# Stepwise editing of a nanobody against an Emiliania huxleyi U-box protein

Target, from a U-box domain-containing protein of Emiliania huxleyi: MAVQAEERRAAEAQGPSAAAEAPAAREEEPPADFICPITTELMIDPVMAADGHAYERTAMERWLATKSTSPMTGEALEHTFLSTIHVLRRQIREWQQARA

Starting nanobody (VHH): QVQLVESGGGLVQPGGSLRLSCAASGFDPRTFRIFTMGWFRQAPGQGLEAVAAILVNDDFTYYADSVKGRFTISRDNSKNTLYLQMNSLRAEDTAVYYCAALFIPRSDPYKRSLYWGQGTLVTVSS

Predicted starting complex, target first:
């Protein structure tokens, strides 16, 4: 199928890089590392889960109310403890203040 | 090249309804996956406001307090299409609505990227 050959070329070479062309009328977008993968919002209280990923605390607590798996991998979590990522919280606040 | 294309915006009276759509295309699902999709909005002279989000492979949803009970986010995974059903619209809902999608490389989930559509205008006016 001709589509398969094009897909291989495009996928390997380009990846999703169009983020640099965000709409001109929108505010500068936050770095992806500062975004909660569950909510897509900038994190206010970033926490580390047992899977090693950062999440917004309230979003992850809501996830854990009915689930015991990693949102990112689908695998069972070793534990449900969430710890504040103080360095990340500071970096996000600094990014916000620099834009204010 | 990743594309997110919004549609469904327009002019509507207060109390009315609109349904927004956002179609995602232009990526290789063997290399990247969409993890979360969501809607943001920006009223004139205001900052971006997150409206709602949904995980692609779960029924987990998030809504801003200002829209809870009035807006419903949903997704058709077979079409990689996101929807926002907006009911009981108010003048303060007037904004450009943007679709966003979080793309995650299957090889490295820490190199994620957030992609945005071009926006669709919703005007609520009597």
């Amino acid at each position: 199928m001709a589509v398969q050959a094009e897909e291989r070329r495009a996928a390997e070479a380009q990846g999703p890089s169009a983020a640099a062309e965000a709409p001109a009328a929108r505010e500068e977008e936050p770095p992806a590392d500062f975004i909660c993968p569950i909510t897509t919002e900038l994190m206010i209280d970033p926490v580390m889960a047992a899977d090693g990923h950062a999440y917004e605390r309230t979003a992850m607590e809501r996830w854990l109310a009915t689930k015991s798996t990693s949102p990112m991998t689908g695998e069972a979590l070793e534990h449900t403890f969430l710890s504040t990522i103080h360095v990340l919280r500071r970096q996000i606040r600094e990014w916000q203040q620099a834009r204010a | 090249q990743v594309q997110l294309v919004e549609s469904g915006g327009g002019l509507v009276q207060p109390g009315g309804s609109l349904r927004l759509s956002c179609a995602a295309s232009g990526f290789d699902p063997r290399t990247f996956r969409i993890f979360t999709m969501g809607w943001f909005r920006q009223a004139p002279g205001q900052g971006l406001e997150a409206v709602a989000a949904i995980l692609v492979n779960d029924d987990f949803t998030y809504y801003a307090d200002s829209v809870k009970g009035r807006f419903t986010i949903s997704r058709d995974n077979s079409k990689n299409t996101l929807y926002l059903q907006m009911n009981s619209l108010r003048a303060e809902d007037t904004a450009v609505y943007y679709c966003a999608a979080l793309f995650i490389p299957r090889s490295d989930p820490y190199k994620r990227s957030l992609y945005w559509g071009q926006g669709t205008l919703v005007t609520v006016s009597s």

The site centres on two target loops, Ile35 to Glu41 and Pro71 to Thr73, and the helix bearing target Arg62 and Trp63. The binder's CDR1 loop meets target Pro37 and Met72, CDR2 covers target Ile38 and the helix, and CDR3 reaches target Ile35, Pro37 and His53. Numbering is sequential along each chain, and residues not labelled as the target's belong to the binder. Every structure and binding outcome here is computed rather than measured.

1. The edits p.Thr36Tyr + p.Leu55Tyr + p.Phe60Glu are predicted to weaken binding, so the starting sequence remains the working design. Originally, Thr36 hydrogen-bonds to the backbone of target Pro37, while Leu55 and Phe60 cover target Ile38 and Trp63. The variant cannot be placed reliably. Crowding by the tyrosines or a charge on this hydrophobic patch could be responsible.

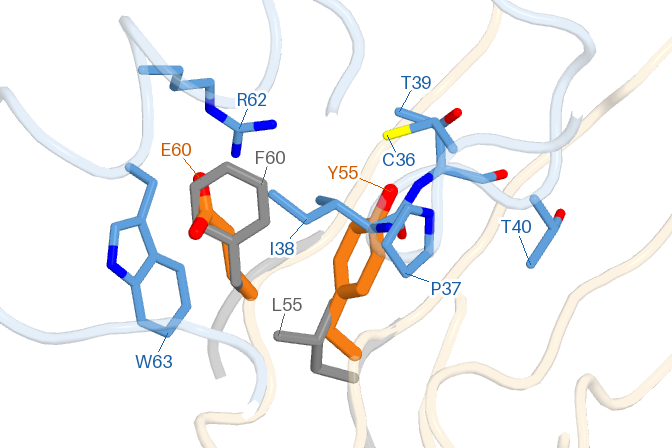
Edits p.Leu55Tyr + p.Phe60Glu laid onto the earlier pose near target Ile38 and Trp63, with old side chains gray, new ones orange and target residues blue. These views use one predicted model apiece and draw its polar contacts as dashes; the discussion ignores those that don't recur across predictions.

2. Set against the working design, the p.Leu102Trp variant is a weaker predicted binder and is dropped. Leu102 rests on target Pro37, whereas the tryptophan variant has no dependable pose. The indole may be too large for this space.

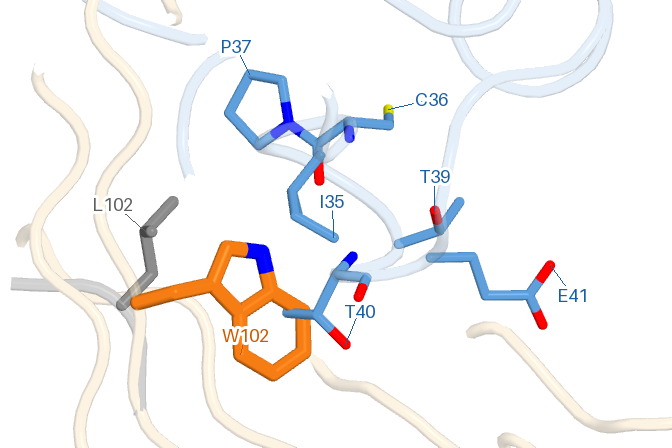
Edit p.Leu102Trp laid onto the earlier pose beside target Ile35 and Pro37.

3. For p.Tyr110Phe, the computed verdict is an equivalent binder, and tyrosine stays. The ring still lies against target His53 and also meets target Gly52, suggesting that the hydroxyl contributes little here.

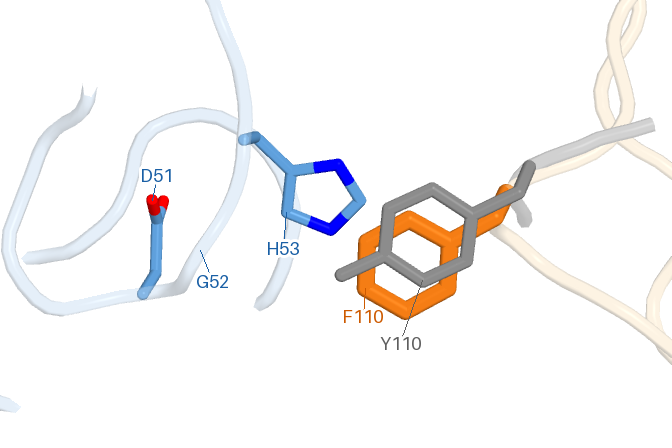
Edit p.Tyr110Phe near target Gly52 and His53, with the old binder laid onto the new pose.

4. Predicted affinity following p.Leu55Asn is about unchanged, and the edit is not kept. Asparagine retains target Trp63 but exchanges contact with target Ile38 for a hydrogen bond to the backbone of target Pro71. In the shifted pose, Asp58 also leans on target Lys67. These gains may offset the lost hydrophobic contact.

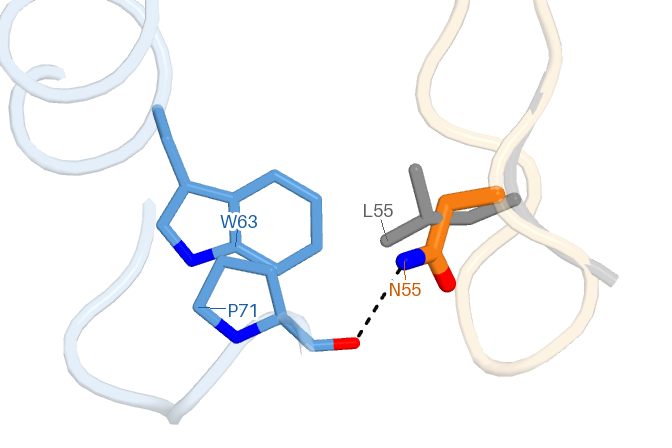
Edit p.Leu55Asn near target Trp63 and Pro71, with the old binder laid onto the new pose.

5. In the p.Pro109Leu + p.Leu114Tyr variant, modelled recognition of the target roughly equals that of the working design, which stands. Position 109 remains peripheral. As the binder shifts, Tyr114 lies against target Ile35 and Thr40 and bonds to the latter's backbone, where leucine only grazed the surface. The contacts do not explain the absence of a gain.

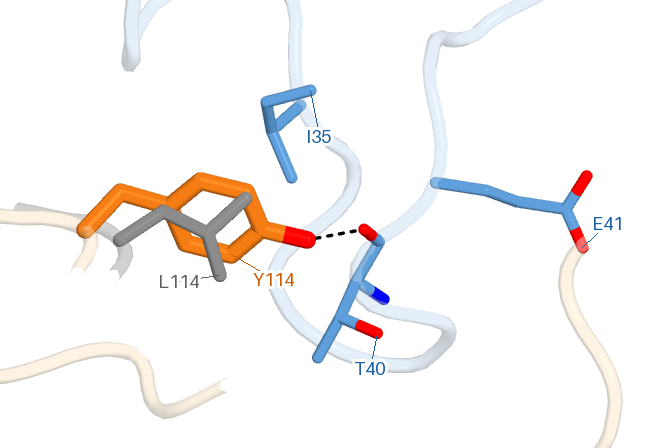
Edit p.Leu114Tyr beside target Ile35, Thr40 and Glu41.

6. With p.Pro109Leu + p.Arg112Lys, the complex is expected to form more readily, and both edits enter the working design. The pose adjusts, and Leu109 settles on target Met72, a hydrophobic partner that proline scarcely reached. Arg112 bonded to the backbone of target Ile35, whereas Lys112 rests on target Ala32 and bonds to its backbone. Leu109 brought no gain with its partner in step 5, which points to lysine or the combination, although neither edit is isolated.

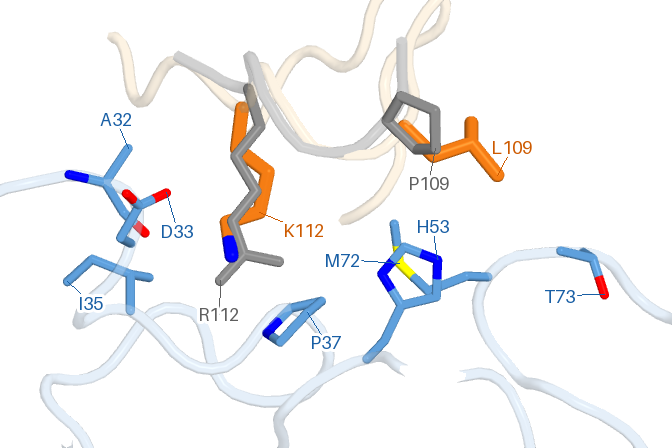
Edits p.Pro109Leu + p.Arg112Lys near target Ala32, Ile35 and Met72.

7. The edits p.Asp58Asn + p.Phe60Gln + p.Leu109Thr are predicted to weaken binding greatly and are discarded. No reliable pose emerges. The edits remove the charge pairing Asp58 with target Lys67, the Phe60 ring on target Ile38, Arg62 and Trp63, and the leucine on target Met72. Any of these losses could contribute.

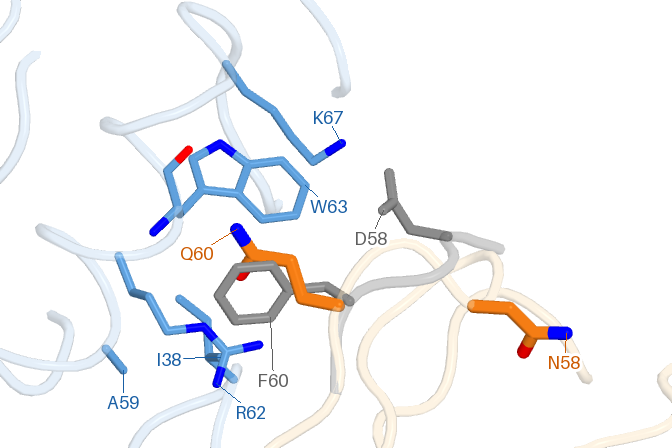
Edits p.Asp58Asn + p.Phe60Gln laid onto the earlier pose near target Ile38, Trp63 and Lys67.

8. The p.Thr36Ser + p.Ile104Val + p.Leu114Tyr variant is a stronger predicted binder than the working design and replaces it. Ser36 preserves the bond to the backbone of target Pro37, while Val104 withdraws from target Met72. Unlike the marginal leucine, Tyr114 spreads over target Pro30, Ala32, Ile35 and Thr40, bonding to the backbone of the last. The binder moves, gaining hydrogen bonds at Ala50 and Trp116 and losing others at Arg33, Tyr110 and Lys112. The broad tyrosine contact plausibly helps, though step 5 suggests that context matters.

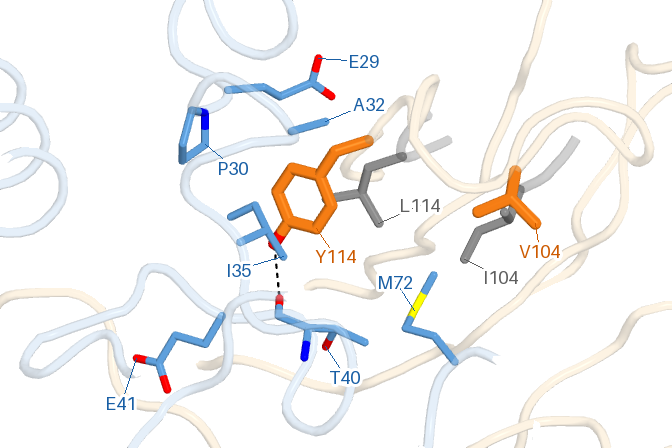
Edits p.Ile104Val + p.Leu114Tyr with target Pro30, Ile35, Thr40 and Met72.

9. For p.Leu55Tyr + p.Leu102Asp + p.Tyr115Phe, the computed verdict is a severely impaired binder, which is not retained. Beforehand, Leu55 contacts target Ile38 and Trp63, Leu102 contacts target Pro37, and Tyr115 merely brushes target Glu29. The variant's placement is uncertain. Burying aspartate against proline may be costly, as may the added bulk at position 55.

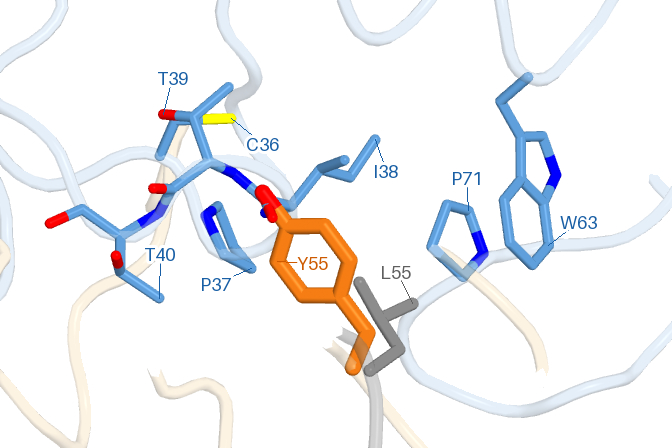
Edit p.Leu55Tyr laid onto the earlier pose near target Ile38, Trp63 and Pro71.

10. Predicted affinity following p.Tyr62Glu + p.Lys112Tyr is lower, and neither edit is kept. Glu62 retains target Thr39, loses target Ala59 and forms a salt bridge with target Arg62. Tyr112, like lysine, rests on target Ala32. The pose changes and Ala50 loses its bond to target Glu41. The new charge pair apparently cannot compensate for the other changes.

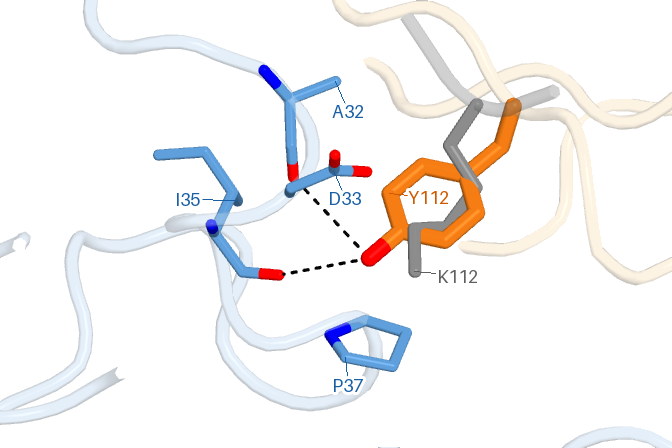
Edit p.Lys112Tyr near target Ala32, Asp33 and Ile35.

11. In the p.Gly38Thr + p.Tyr114Leu variant, modelled recognition is far poorer, and the working design stands. Thr38 gains a hydrogen bond to target Thr40, which glycine hardly reached. Leu114 keeps only its packing against that residue, and in the altered pose Trp116 loses contacts with target Glu29 and Pro30. This supports a role for Tyr114, although Thr38 might itself displace the binder.

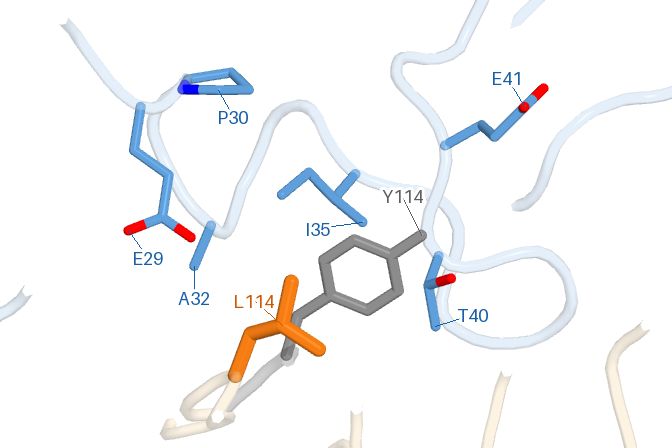
Edit p.Tyr114Leu among target Pro30, Ala32, Ile35 and Thr40.

12. With p.Ser36Asp + p.Asp58Gly, the complex is expected to form much less readily, and both edits are dropped. There is no trustworthy pose to inspect. Aspartate probably cannot replace serine as a hydrogen-bond donor to the backbone of target Pro37, and glycine lacks the side chain that met target Trp63 and Lys67.

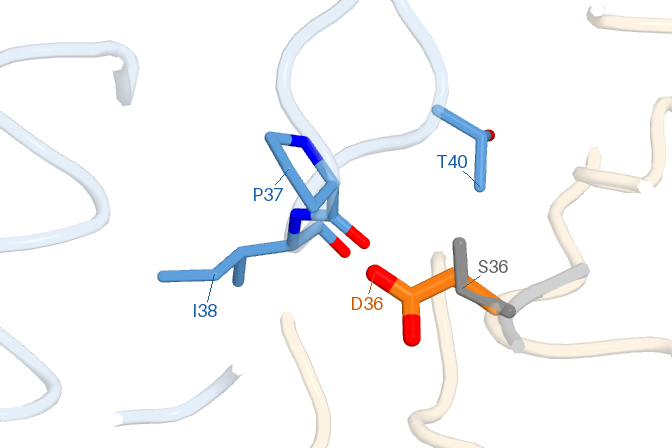
Edit p.Ser36Asp laid onto the earlier pose beside target Pro37 and Thr40.

13. The edits p.Phe35Pro + p.Tyr110Ser are predicted to weaken binding sharply and are rejected. Phe35 touches target Pro37, Pro71 and Met72, but proline keeps only the methionine, and Ser110 leaves target His53. The pose shifts, costing contacts at Ala50, Ala53 and Leu109 while adding others. Proline may distort CDR1, and the missing ring at position 110 may add to the loss.

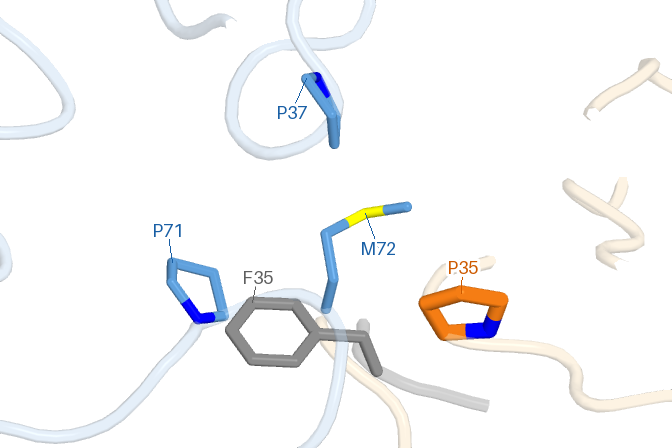
Edit p.Phe35Pro facing target Pro37, Pro71 and Met72.

14. Set against the working design, the p.Phe35Val variant is a stronger predicted binder and is carried forward. Valine gives up target Pro71 but keeps target Pro37 and Met72. Arg33 now bonds to the backbone of target Met72, and Tyr110 to that of target Asp51, while Ala50, Leu109 and Tyr114 lose some contact. A smaller hydrophobic side chain may let the neighbouring loops sit more favourably.

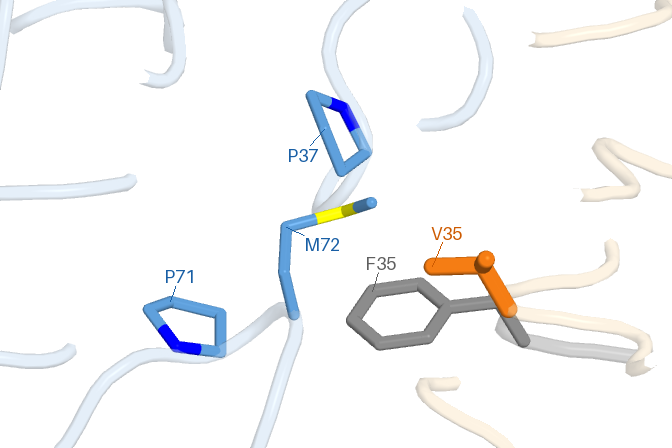
Edit p.Phe35Val facing target Pro37, Pro71 and Met72.

15. For p.Leu102Phe, the computed verdict is an impaired binder, and leucine stays. Phenylalanine keeps target Ile35 and Pro37 and adds target Met72, but the binder moves and Lys112 loses its hold on target Ala32 and Ile35. Together with step 2, this suggests that aromatic bulk here disturbs the surrounding fit.

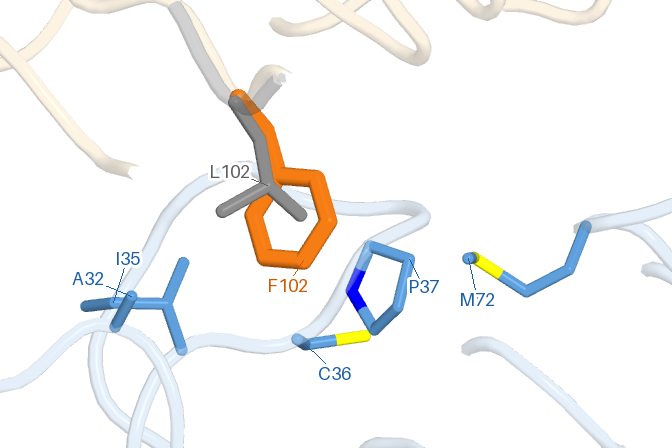
Edit p.Leu102Phe among target Ile35, Pro37 and Met72.

16. Predicted affinity following p.Asp58Asn + p.Thr61Ala + p.Tyr62Asn is essentially unchanged, and the edits are not adopted. Asn58 stays on target Trp63 without the salt bridge to target Lys67. Position 61 loses its backbone bond to target Arg62, while Asn62 bonds to that arginine instead of covering target Thr39 and Ala59. The salt bridge therefore seems dispensable here, which casts more suspicion on the other two edits of step 7.

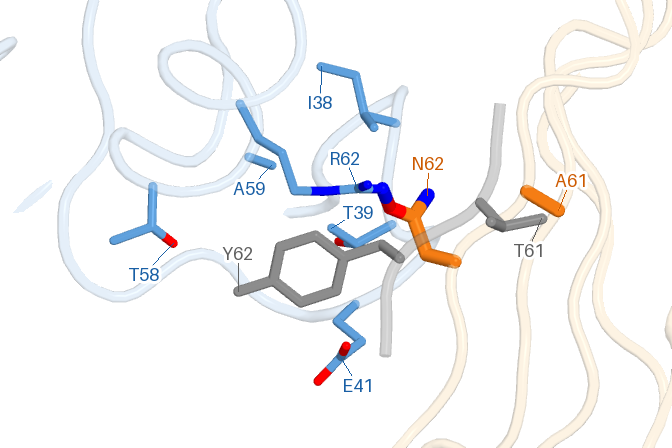
Edits p.Thr61Ala + p.Tyr62Asn near target Thr39, Ala59 and Arg62.

17. In the p.Ser113Tyr variant, modelled recognition is about equal to that of the working design, and serine stays. Serine skims target Ala32, whereas tyrosine reaches target Pro16, outside the main site. The accompanying shift costs Lys112 its bond to target Ile35 and Trp116 its contact with target Glu27, perhaps cancelling any benefit.

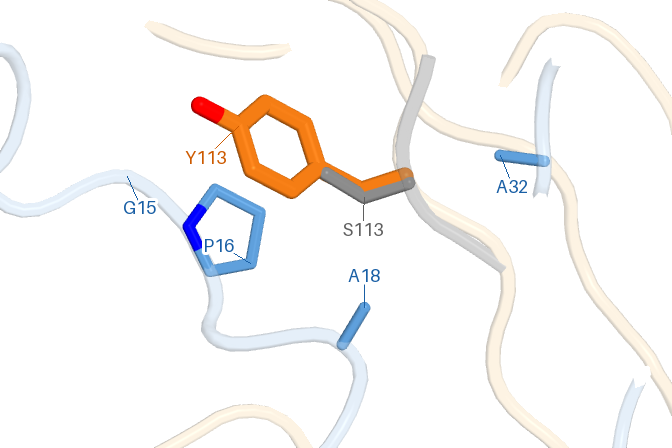
Edit p.Ser113Tyr near target Pro16 and Ala32, with the old binder laid onto the new pose.

18. With p.Leu109Pro + p.Tyr110Ser, the complex is expected to form less readily, and the working design is retained. Position 109 makes only glancing contact either way. Ser110 forfeits the packing against target Gly52 and His53 and the bond to the backbone of target Asp51, while Leu102 and Lys112 disengage from target Ile35. Ring loss is the likelier cause, consistent with steps 3 and 13, but it is never tested alone.

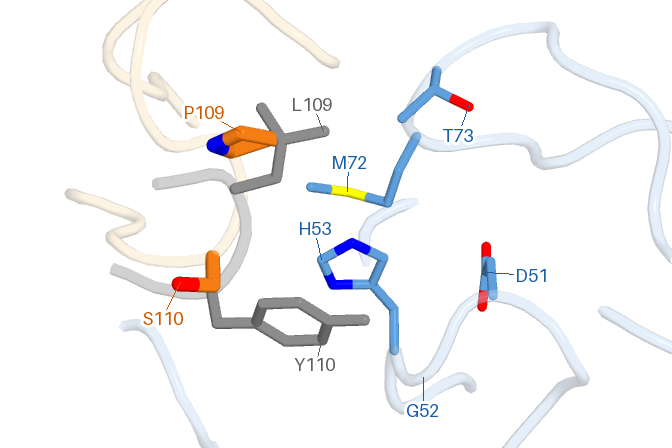
Edits p.Leu109Pro + p.Tyr110Ser near target Asp51, Gly52, His53 and Met72.

The best design comes from step 14 and carries p.Phe35Val + p.Thr36Ser + p.Ile104Val + p.Pro109Leu + p.Arg112Lys + p.Leu114Tyr. It is predicted to bind far better than the starting nanobody, with a confidently modelled interface.

Final sequence: QVQLVESGGGLVQPGGSLRLSCAASGFDPRTFRIVSMGWFRQAPGQGLEAVAAILVNDDFTYYADSVKGRFTISRDNSKNTLYLQMNSLRAEDTAVYYCAALFVPRSDLYKKSYYWGQGTLVTVSS

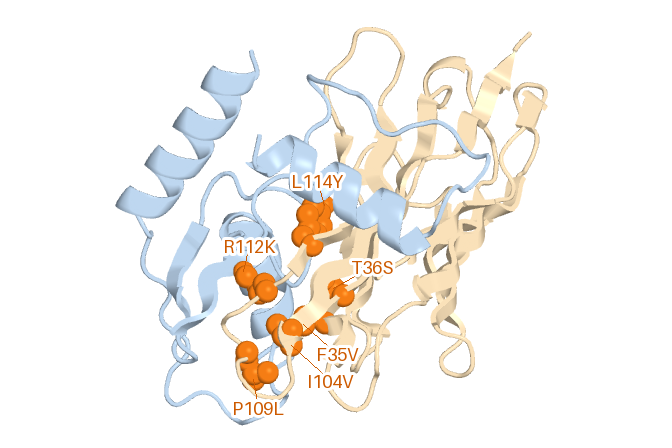
The final complex, with the target pale blue, the binder pale orange and side chains that differ from the start as orange spheres.

The predictions favour compact side chains around target Pro37: valine at binder position 35, leucine at 102 and a small hydroxyl residue at 36. Around this centre they favour aromatic rings, with Phe60 beside Leu55 on target Ile38 and Trp63, tyrosine or phenylalanine at 110 on target His53, and Tyr114 across target Pro30, Ala32 and Ile35. Lys112 and the unedited Arg33 and Trp116 add hydrogen bonds to the target backbone. Asparagine is tolerated at 55, and also at 58 and 62 alongside Ala61.

The predictions argue most directly against aromatic residues at 102. With less certainty, because the edits came in groups, they disfavour proline at 35, tyrosine at 36 or 55, aspartate at 36 or 102, and loss of the rings at 60, 110 or 114. An added contact or salt bridge does not by itself ensure better predicted binding.